Interviewer: A methionine opens the target's chain, just ahead of a short helix. What does a binder find around it?

Designer: A site made mostly of helices, mixing hydrophobic and charged side chains, on an HTH hxlR-type domain-containing protein. Every structure and binding effect here is computed, not measured.

Interviewer: The target sequence is: MIIRDAFKGIARFEQWQDSLGMARNVLAARLKHLVAHGIFEMRIYCDRPKRHEYLLTDKGHELRPMILHMLDWGKRNVYGEEVPATGLIHSCGHELHPVSHCAHCQEALKRGDVTEKLNPDAPSIGELYERSPEAAES

The starting minibinder, 78 residues long and our first reference, is: GRIKRFLQRLLDRQLEHISGEMAILAEVAFDVFYDLYVVGGRFSDDDEEEDEEEEEEEEEEVARYLSPFLSLFGFSLQ

Modelled complex:
């Protein structure tokens, strides 16, 4: 829940403590862990007394599109024909439905567009997908 | 609200046994669950006081949805 609160603009220890009801030592350990793994960085915002903020890094911000994809998938599969009480609106004004693209060619990812390559002596991903269950589904 | 705090307690229990990037992914899974089921309206999350029996029943119901959701990501509730 710490990361979710961070995307909502929470950056200070007491804000998370009030939001999540965590014991001080537990919250401190979790924030230290998130800093150690590059999700947050610490910044001093007050010198007297010394006070810290925990800010999302670029690595931390990369989690946002992943979360939005999982939410879009989950909404379609949990609610089906039901309408959830809330939705996400993109700055274009429409309900958000994220789509993943290949960064190289900018094409949207489709079924069968990706092959797995084993490292280091793996066969090509294309060879694996030519034997895939996808052929059995059709 | 009270469901958010309940979920945080459950997550903290899981994180006693998980570290590194797996712990980050567990955080994400719980965040998605909250947005999907609570913000989405399946469960109401407010700070209204309820009796202990009603809170326990609600927590059990939330856990019944959470357990299969987490299993999609390879996690099991402790």
């Amino acid at each position: 829940m710490i990361i979710r609160d961070a995307f909502k603009g929470i950056a200070r220890f007491e804000q998370w403590q009030d939001s999540l009801g965590m014991a001080r030592n537990v919250l401190a350990a979790r924030l230290k862990h998130l800093v150690a793994h590059g999700i947050f960085e610490m910044r001093i915002y007050c010198d007297r007394p010394k006070r810290h903020e925990y800010l999302l890094t670029d690595k931390g911000h990369e989690l946002r599109p992943m979360i939005l994809h999982m939410l879009d998938w989950g909404k379609r599969n949990v609610y089906g024909e039901e309408v959830p009480a809330t939705g996400l609106i993109h700055s274009c004004g429409h309900e958000l439905h994220p789509v993943s693209h290949c960064a190289h060619c900018q094409e949207a990812l489709k079924r069968g567009d990706v092959t797995e390559k084993l490292n280091p002596d793996a066969p090509s991903i294309g060879e694996l997908y030519e034997r895939s269950p996808e052929a059995a589904e059709s | 609200g009270r469901i958010k705090r309940f979920l945080q307690r459950l997550l903290d229990r899981q994180l006693e046994h998980i570290s590194g990037e797996m712990a980050i992914l567990a955080e994400v899974a719980f965040d998605v669950f909250y947005d999907l089921y609570v913000v989405g309206g399946r469960f109401s999350d407010d700070d209204e006081e309820e009796d202990e029996e009603e809170e326990e029943e609600e927590e059990e119901e939330v856990a019944r949805y959470l357990s299969p959701f987490l299993s999609l990501f390879g996690f099991s509730l402790q």

All changes are in the binder. What does p.Lys4Phe/p.Glu21Lys do?

Designer: Lys4, in helix 1, pairs with target Asp5 and hydrogen bonds to Ser19. Glu21, in helix 2, pairs with target Lys59. The variant is a poorer predicted binder, with no reliable placement. Removing one charge and reversing the other probably spoils both salt bridges.

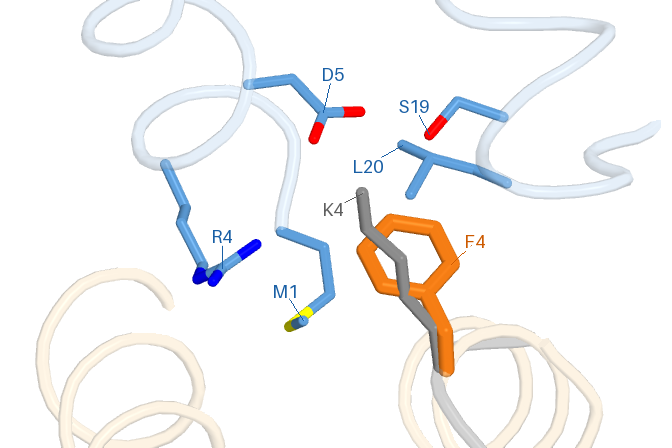
Binder p.Lys4Phe overlaid on the reference pose near target Met1, Asp5 and Ser19, with the old side chain gray, the new one orange and target residues blue. Each close-up shows one of several predicted models, with close polar atoms joined by dashes; the description keeps to bonds found in a majority of the models.

Interviewer: What about p.Leu15Phe/p.Asp31Gly?

Designer: Leu15 rests on target Arg30, while Asp31 hydrogen bonds to the backbone of target Met1 and Arg4. Computed binding goes up, and this becomes the reference. Phe15 keeps the Arg30 contact and Gly31 only grazes the target, while binder Leu7 and Glu27 gain packing against Met1. Glycine may let the helix settle closer, though neither change is isolated.

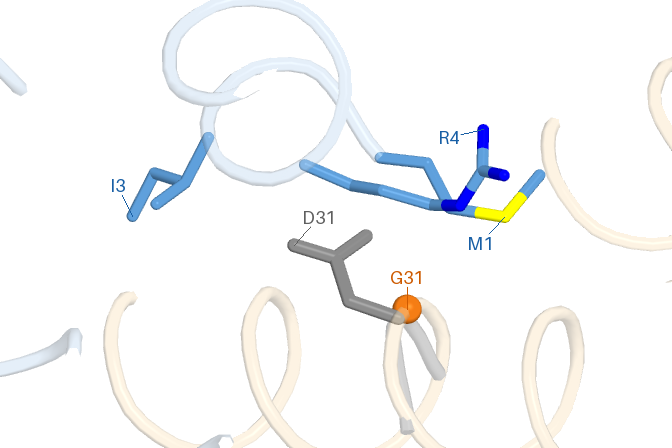
Binder p.Asp31Gly beside target Met1, Ile3 and Arg4.

Interviewer: How does p.Val32Tyr/p.Tyr37Trp fare?

Designer: Val32 sits against target Ile67, Met70 and Leu71, and Tyr37 against Val78. The pair is expected to reduce affinity. Tyr32 hydrogen bonds to the backbone of target Met70 but loses Ile67, while Trp37 keeps Val78. Larger rings may fit this hydrophobic surface less snugly.

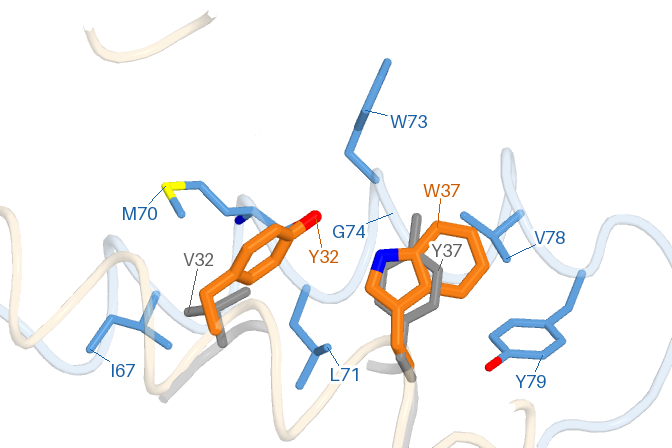
Binder p.Val32Tyr/p.Tyr37Trp with target Ile67, Met70, Leu71 and Val78.

Interviewer: And p.Ile24Leu/p.Arg42Thr?

Designer: Ile24 touches target His37 and Ile39. Arg42, in a loop, reaches target Val78 and Tyr79 and pairs with Glu82. Computed binding is about level, so the reference stays. Leu24 retains only Ile39, and Thr42 hydrogen bonds to Tyr79. The salt bridge to Glu82 looks dispensable.

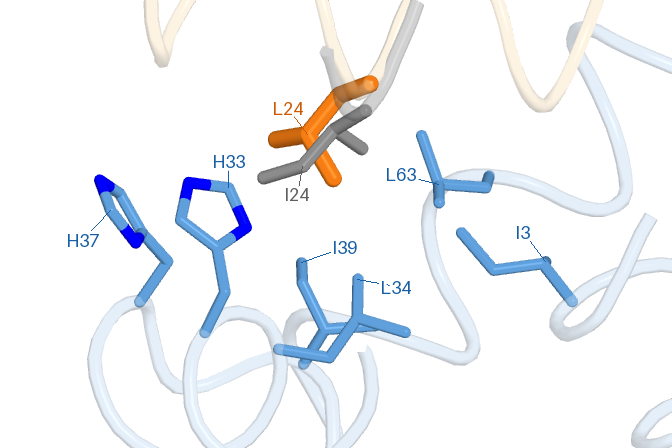
Binder p.Ile24Leu near target His33, His37 and Ile39.

Interviewer: What happens with p.Gln8Asn/p.Ile24Val?

Designer: Gln8 hydrogen bonds to the backbone of target Met1 and lies against Leu20 and Met22, while Ile24 meets His37 and Ile39. Computed binding goes down. Asn8 keeps the hydrogen bond but loses Met22, and Val24 loses His37. Each is a carbon shorter, which plausibly loosens the packing.

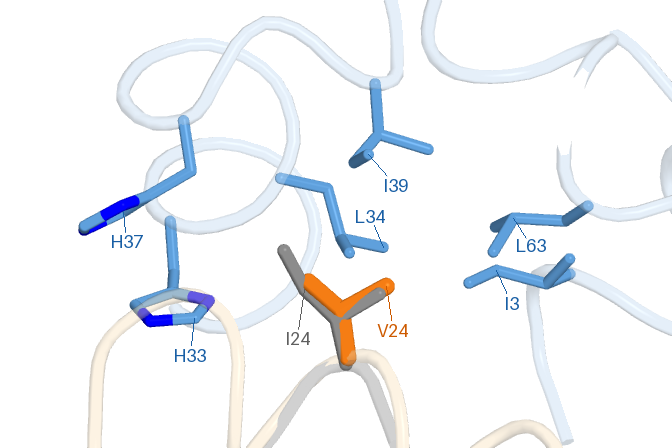
Binder p.Ile24Val near target Leu34, His37 and Ile39.

Interviewer: Suppose we take p.Arg5Phe/p.Ile24Arg.

Designer: Arg5 leans on target Gly21, and Ile24 on His37 and Ile39. This is a far poorer predicted binder, and its position on the target is uncertain. A long, charged arginine may suit isoleucine's hydrophobic spot badly, though Phe5 could also be responsible.

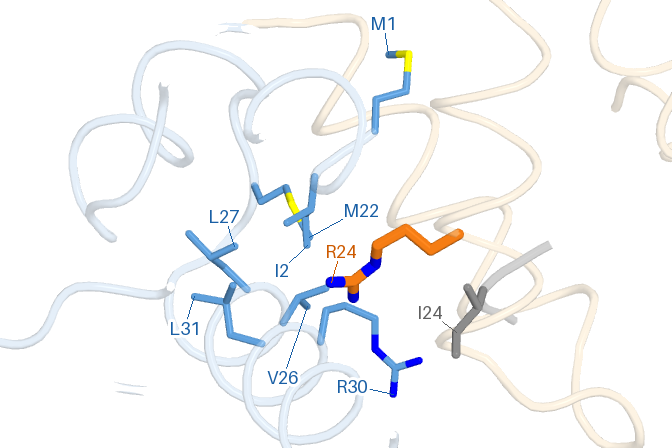
Binder p.Ile24Arg overlaid on the reference pose, with target Met22, Val26 and Arg30.

Interviewer: What comes of p.Glu27Leu/p.Val28Trp?

Designer: Glu27 hydrogen bonds to the backbone of target Met1, Ile2 and Ile3. Val28 nestles against target Leu63, Ile67 and Met70. Computed binding goes down sharply, and no dependable complex emerges. Leucine's side chain cannot accept hydrogen bonds, and tryptophan may overfill valine's space.

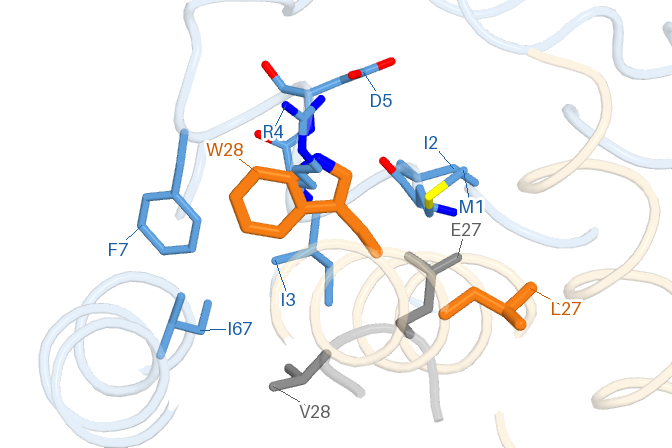
Binder p.Glu27Leu/p.Val28Trp overlaid on the reference pose, with target Met1, Ile2, Ile3 and Ile67.

Interviewer: How about p.Gln8Asn/p.Glu27Asp?

Designer: Both original residues bond to the backbone at the start of the target, and Gln8 also touches Leu20 and Met22. Predicted affinity hardly moves, and the reference stands. Asn8 keeps only Leu20. Asp27 preserves the backbone bonds and adds a salt bridge with target Arg30, so a gain there may offset a loss at position 8.

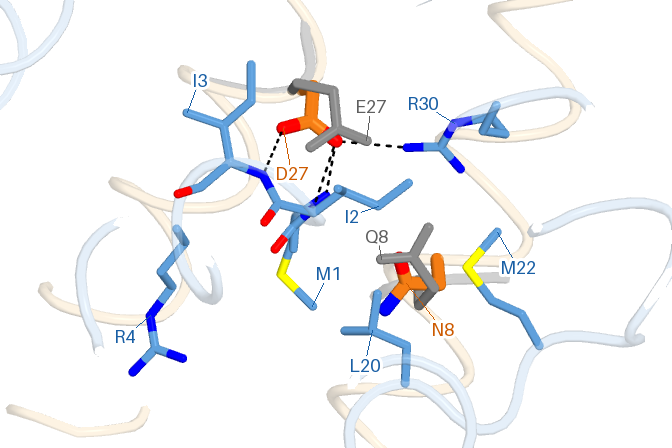
Binder p.Gln8Asn/p.Glu27Asp with target Met1, Ile2, Ile3, Leu20 and Arg30.

Interviewer: Where does p.Phe15Leu/p.Gly20Asp lead?

Designer: Phe15 lies on target Arg30, and the backbone of loop residue Gly20 bonds to target His33. The variant is a comparable predicted binder and is not adopted. Leu15 still covers Arg30, while Asp20 packs against His33 without the hydrogen bond. Since restoring leucine appears to cost little, Gly31 may explain more of the earlier gain.

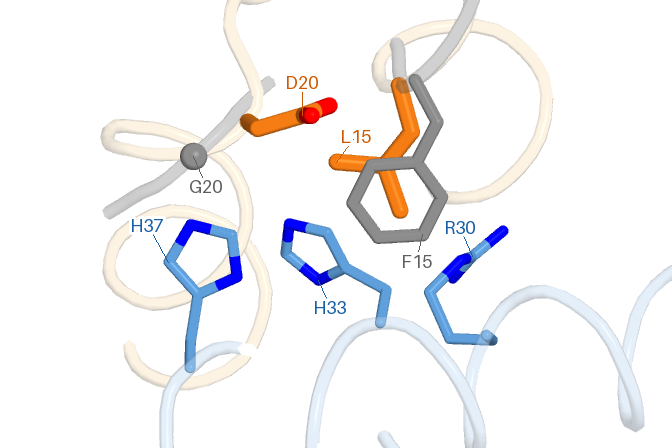
Binder p.Phe15Leu/p.Gly20Asp beside target Arg30, His33 and His37.

Interviewer: And with p.Tyr34Met/p.Val39Ile?

Designer: Tyr34 covers target Met1 and Arg4, and Val39 touches Thr86. These changes are expected to reduce affinity. Both replacements keep their partners, although binder Lys4 loses touch with target Met1. The contacts offer little explanation.

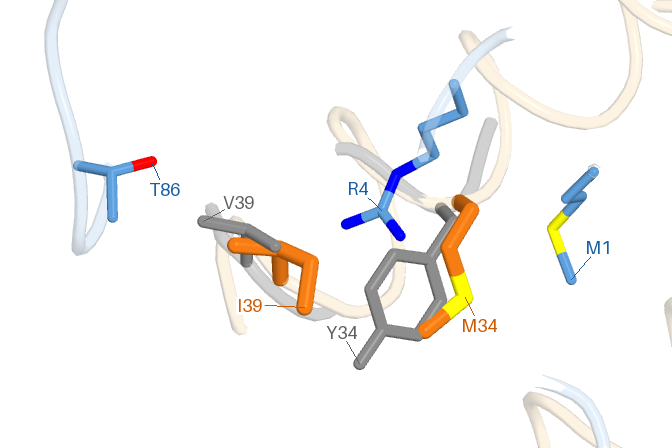
Binder p.Tyr34Met/p.Val39Ile with target Met1, Arg4 and Thr86.

Interviewer: What does the trial of p.Glu27Asp/p.Leu72Lys show?

Designer: Glu27 holds the backbone of target Met1 through Ile3, while Leu72, in helix 3, has no lasting target contact. This is a much better predicted binder and becomes the reference. Asp27 keeps the backbone bonds, and Lys72 just brushes target Trp73. Binder Val28 trades target Leu63 and Met70 for Ile3, and Ile24 gains His33. The shorter acid may draw the helix toward the target's first residues, but it brought no net gain alongside Asn8, so Lys72 may matter too.

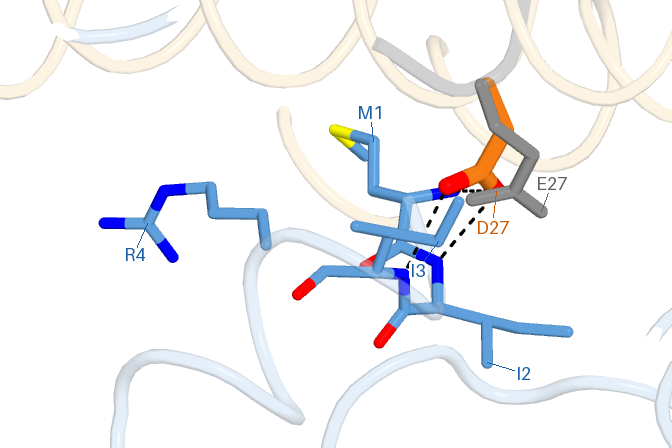
Binder p.Glu27Asp against target Met1, Ile2, Ile3 and Arg4.

Interviewer: From there, what about p.Gln8Trp/p.Glu21Gln?

Designer: Gln8 bonds to the backbone of target Met1, and Glu21 pairs with Lys59. The combination is expected to reduce affinity greatly. Trp8 spreads over target Ile2, Leu20, Met22 and Arg30 but gives up the hydrogen bond. Gln21 touches target His37 and has no charge to offer Lys59. Extra packing apparently cannot replace those polar interactions.

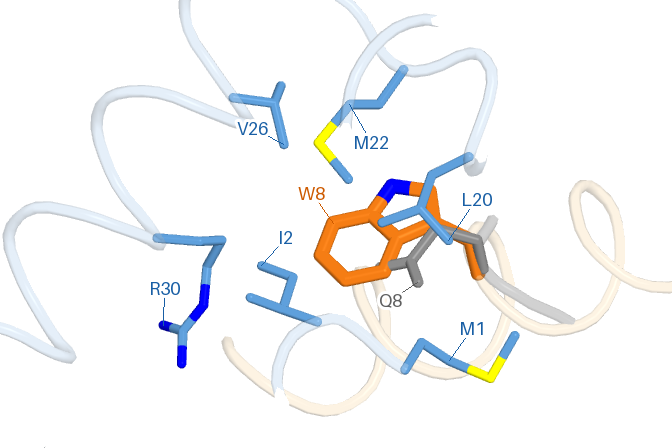
Binder p.Gln8Trp among target Met1, Ile2, Leu20, Met22 and Arg30.

Interviewer: How does p.Phe30Trp/p.Phe73Trp compare?

Designer: Phe30 only skims target Met1, while Phe73 rests on Met70. Computed binding goes down steeply. Trp30 adds no contact, Trp73 loses Met70, and binder Glu21 parts from target Lys59. The larger rings might disturb how the binder's own helices fit together.

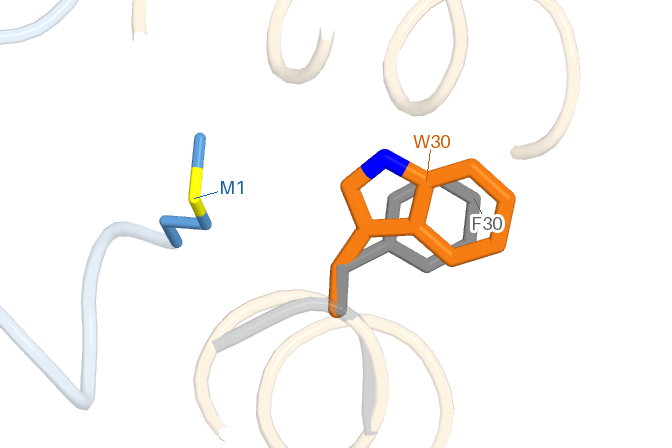
Binder p.Phe30Trp near target Met1.

Interviewer: What is the effect of p.Gly40Gln/p.Gly41Ala?

Designer: Gly40 ends helix 2, its backbone bonded to target Tyr79 and Ala85, and Gly41 grazes Tyr79. The result is a much poorer predicted binder. Gln40 keeps both bonds and Ala41 adds one to Tyr79, though the distant salt bridge to target Lys59 disappears. Local contacts don't explain the drop; the turn may need glycine's flexibility.

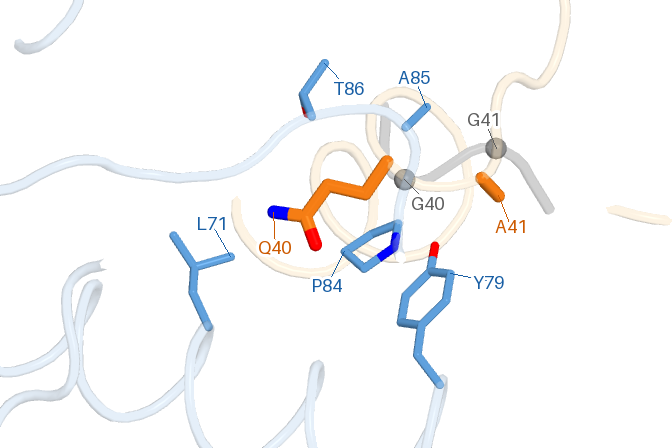
Binder p.Gly40Gln/p.Gly41Ala beside target Tyr79, Ala85 and Thr86.

Interviewer: What about p.Asp27Asn/p.Ala29Thr?

Designer: Asp27 binds the backbone of target Met1 through Ile3, and Ala29 is scarcely in contact with Met70. A large reduction in affinity is expected, with no trustworthy pose. Asparagine has aspartate's size without its charge, and the exposed backbone NH groups at a helix's start tend to favor a carboxylate. Threonine could also strain the binder's helix.

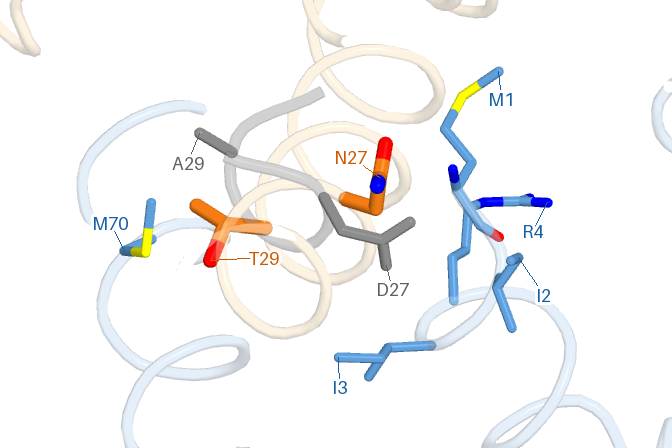
Binder p.Asp27Asn/p.Ala29Thr overlaid on the reference pose, with target Met1, Ile2, Ile3 and Met70.

Interviewer: And p.Gly31Asp/p.Lys72Pro?

Designer: Gly31 lightly touches target Met1 and Arg4, as Lys72 does Trp73. Computed binding goes down a long way. Asp31 regains its backbone hydrogen bonds, but binder Leu7, Asp27 and Val28 lose packing on target Met1, Ile2 and Ile3, respectively. Pro72 has no stable contact. Aspartate may wedge the surfaces apart, and proline may distort helix 3.

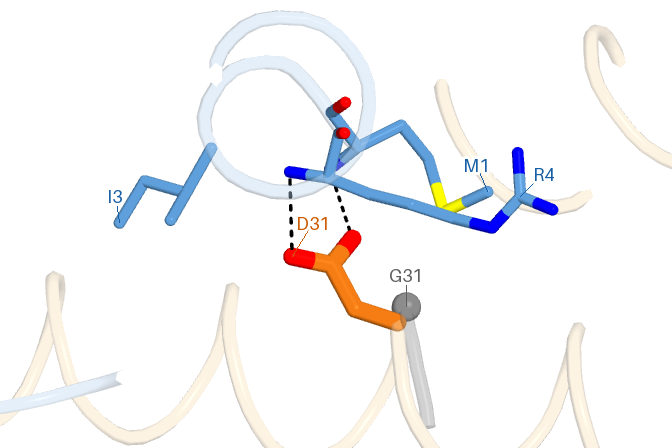
Binder p.Gly31Asp beside target Met1, Ile3 and Arg4.

Interviewer: How does p.Gly20Thr/p.Tyr37Leu turn out?

Designer: Gly20 bonds through its backbone to target His33, and Tyr37 lies on Val78. The variant is a far poorer predicted binder. Thr20 keeps its bond and adds packing, but Leu37 leaves Val78, and binder Gly40 loses its bonds to target Tyr79 and Ala85. Since position 20 tolerated aspartate, I suspect the missing ring, without proof.

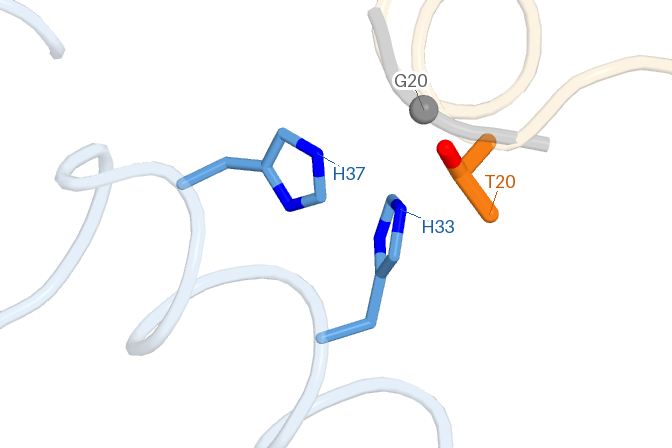
Binder p.Gly20Thr near target His33 and His37.

Interviewer: What happens with p.Gly31Ala/p.Leu36Met?

Designer: Gly31 skirts target Met1 and Arg4, while Leu36 packs against Leu71, Gly74 and Lys75. Computed binding goes down. Ala31 presses on Arg4, and binder Leu7 and Asp27 lose packing on target Met1 and Ile2, as they did with Asp31. Met36 trades Leu71 and Lys75 for Val78 and Tyr79. Even a methyl may crowd position 31, though methionine could contribute.

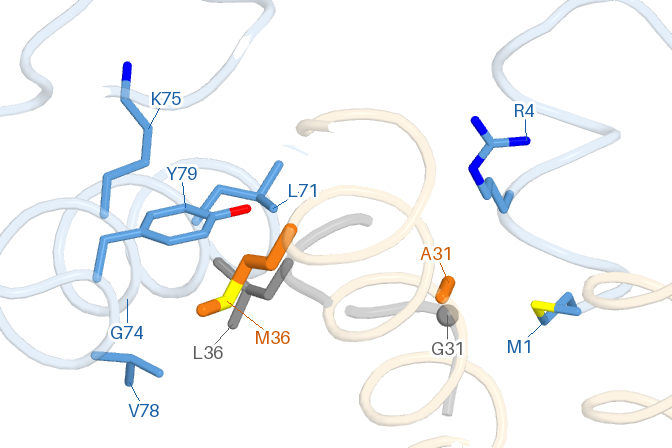
Binder p.Gly31Ala/p.Leu36Met with target Met1, Arg4, Leu71, Val78 and Tyr79.

Interviewer: Which design comes out best overall?

Designer: The one carrying p.Leu15Phe/p.Glu27Asp/p.Asp31Gly/p.Leu72Lys. It is a far better predicted binder than the start, with a confidently modelled interface.

Its sequence is: GRIKRFLQRLLDRQFEHISGEMAILADVAFGVFYDLYVVGGRFSDDDEEEDEEEEEEEEEEVARYLSPFLSKFGFSLQ

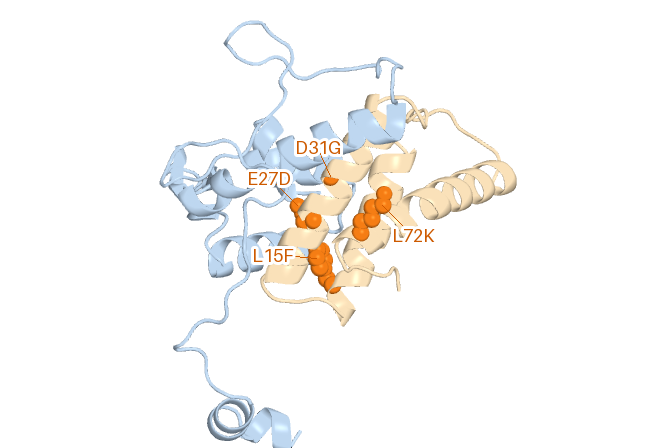
The whole final complex, with the target pale blue, the binder pale orange and side chains that differ from the start as orange spheres.

Interviewer: So what does this target want from a binder?

Designer: The predictions favor a close fit around target Met1 through Ile3: an acid at binder position 27, aspartate in the best design, glycine at 31, and Gln8 bonding to the Met1 backbone. They favor modest hydrophobic side chains along helix 2, with isoleucine or leucine at 24, valine at 28 and 32, and leucine at 36. Binder Tyr34, Tyr37 and Phe73 are best kept, as are the glycines at 40 and 41 and the pairings of Lys4 with target Asp5 and Glu21 with target Lys59. Lys72 belongs to the best design, though its role is unclear, while positions 15 and 42 look more forgiving.

Because changes came in pairs, each preference is an inference. The predictions argue against neutralizing position 27, filling the space at 31, putting charge at 24 or proline in helix 3, and swapping compact side chains for bulky rings.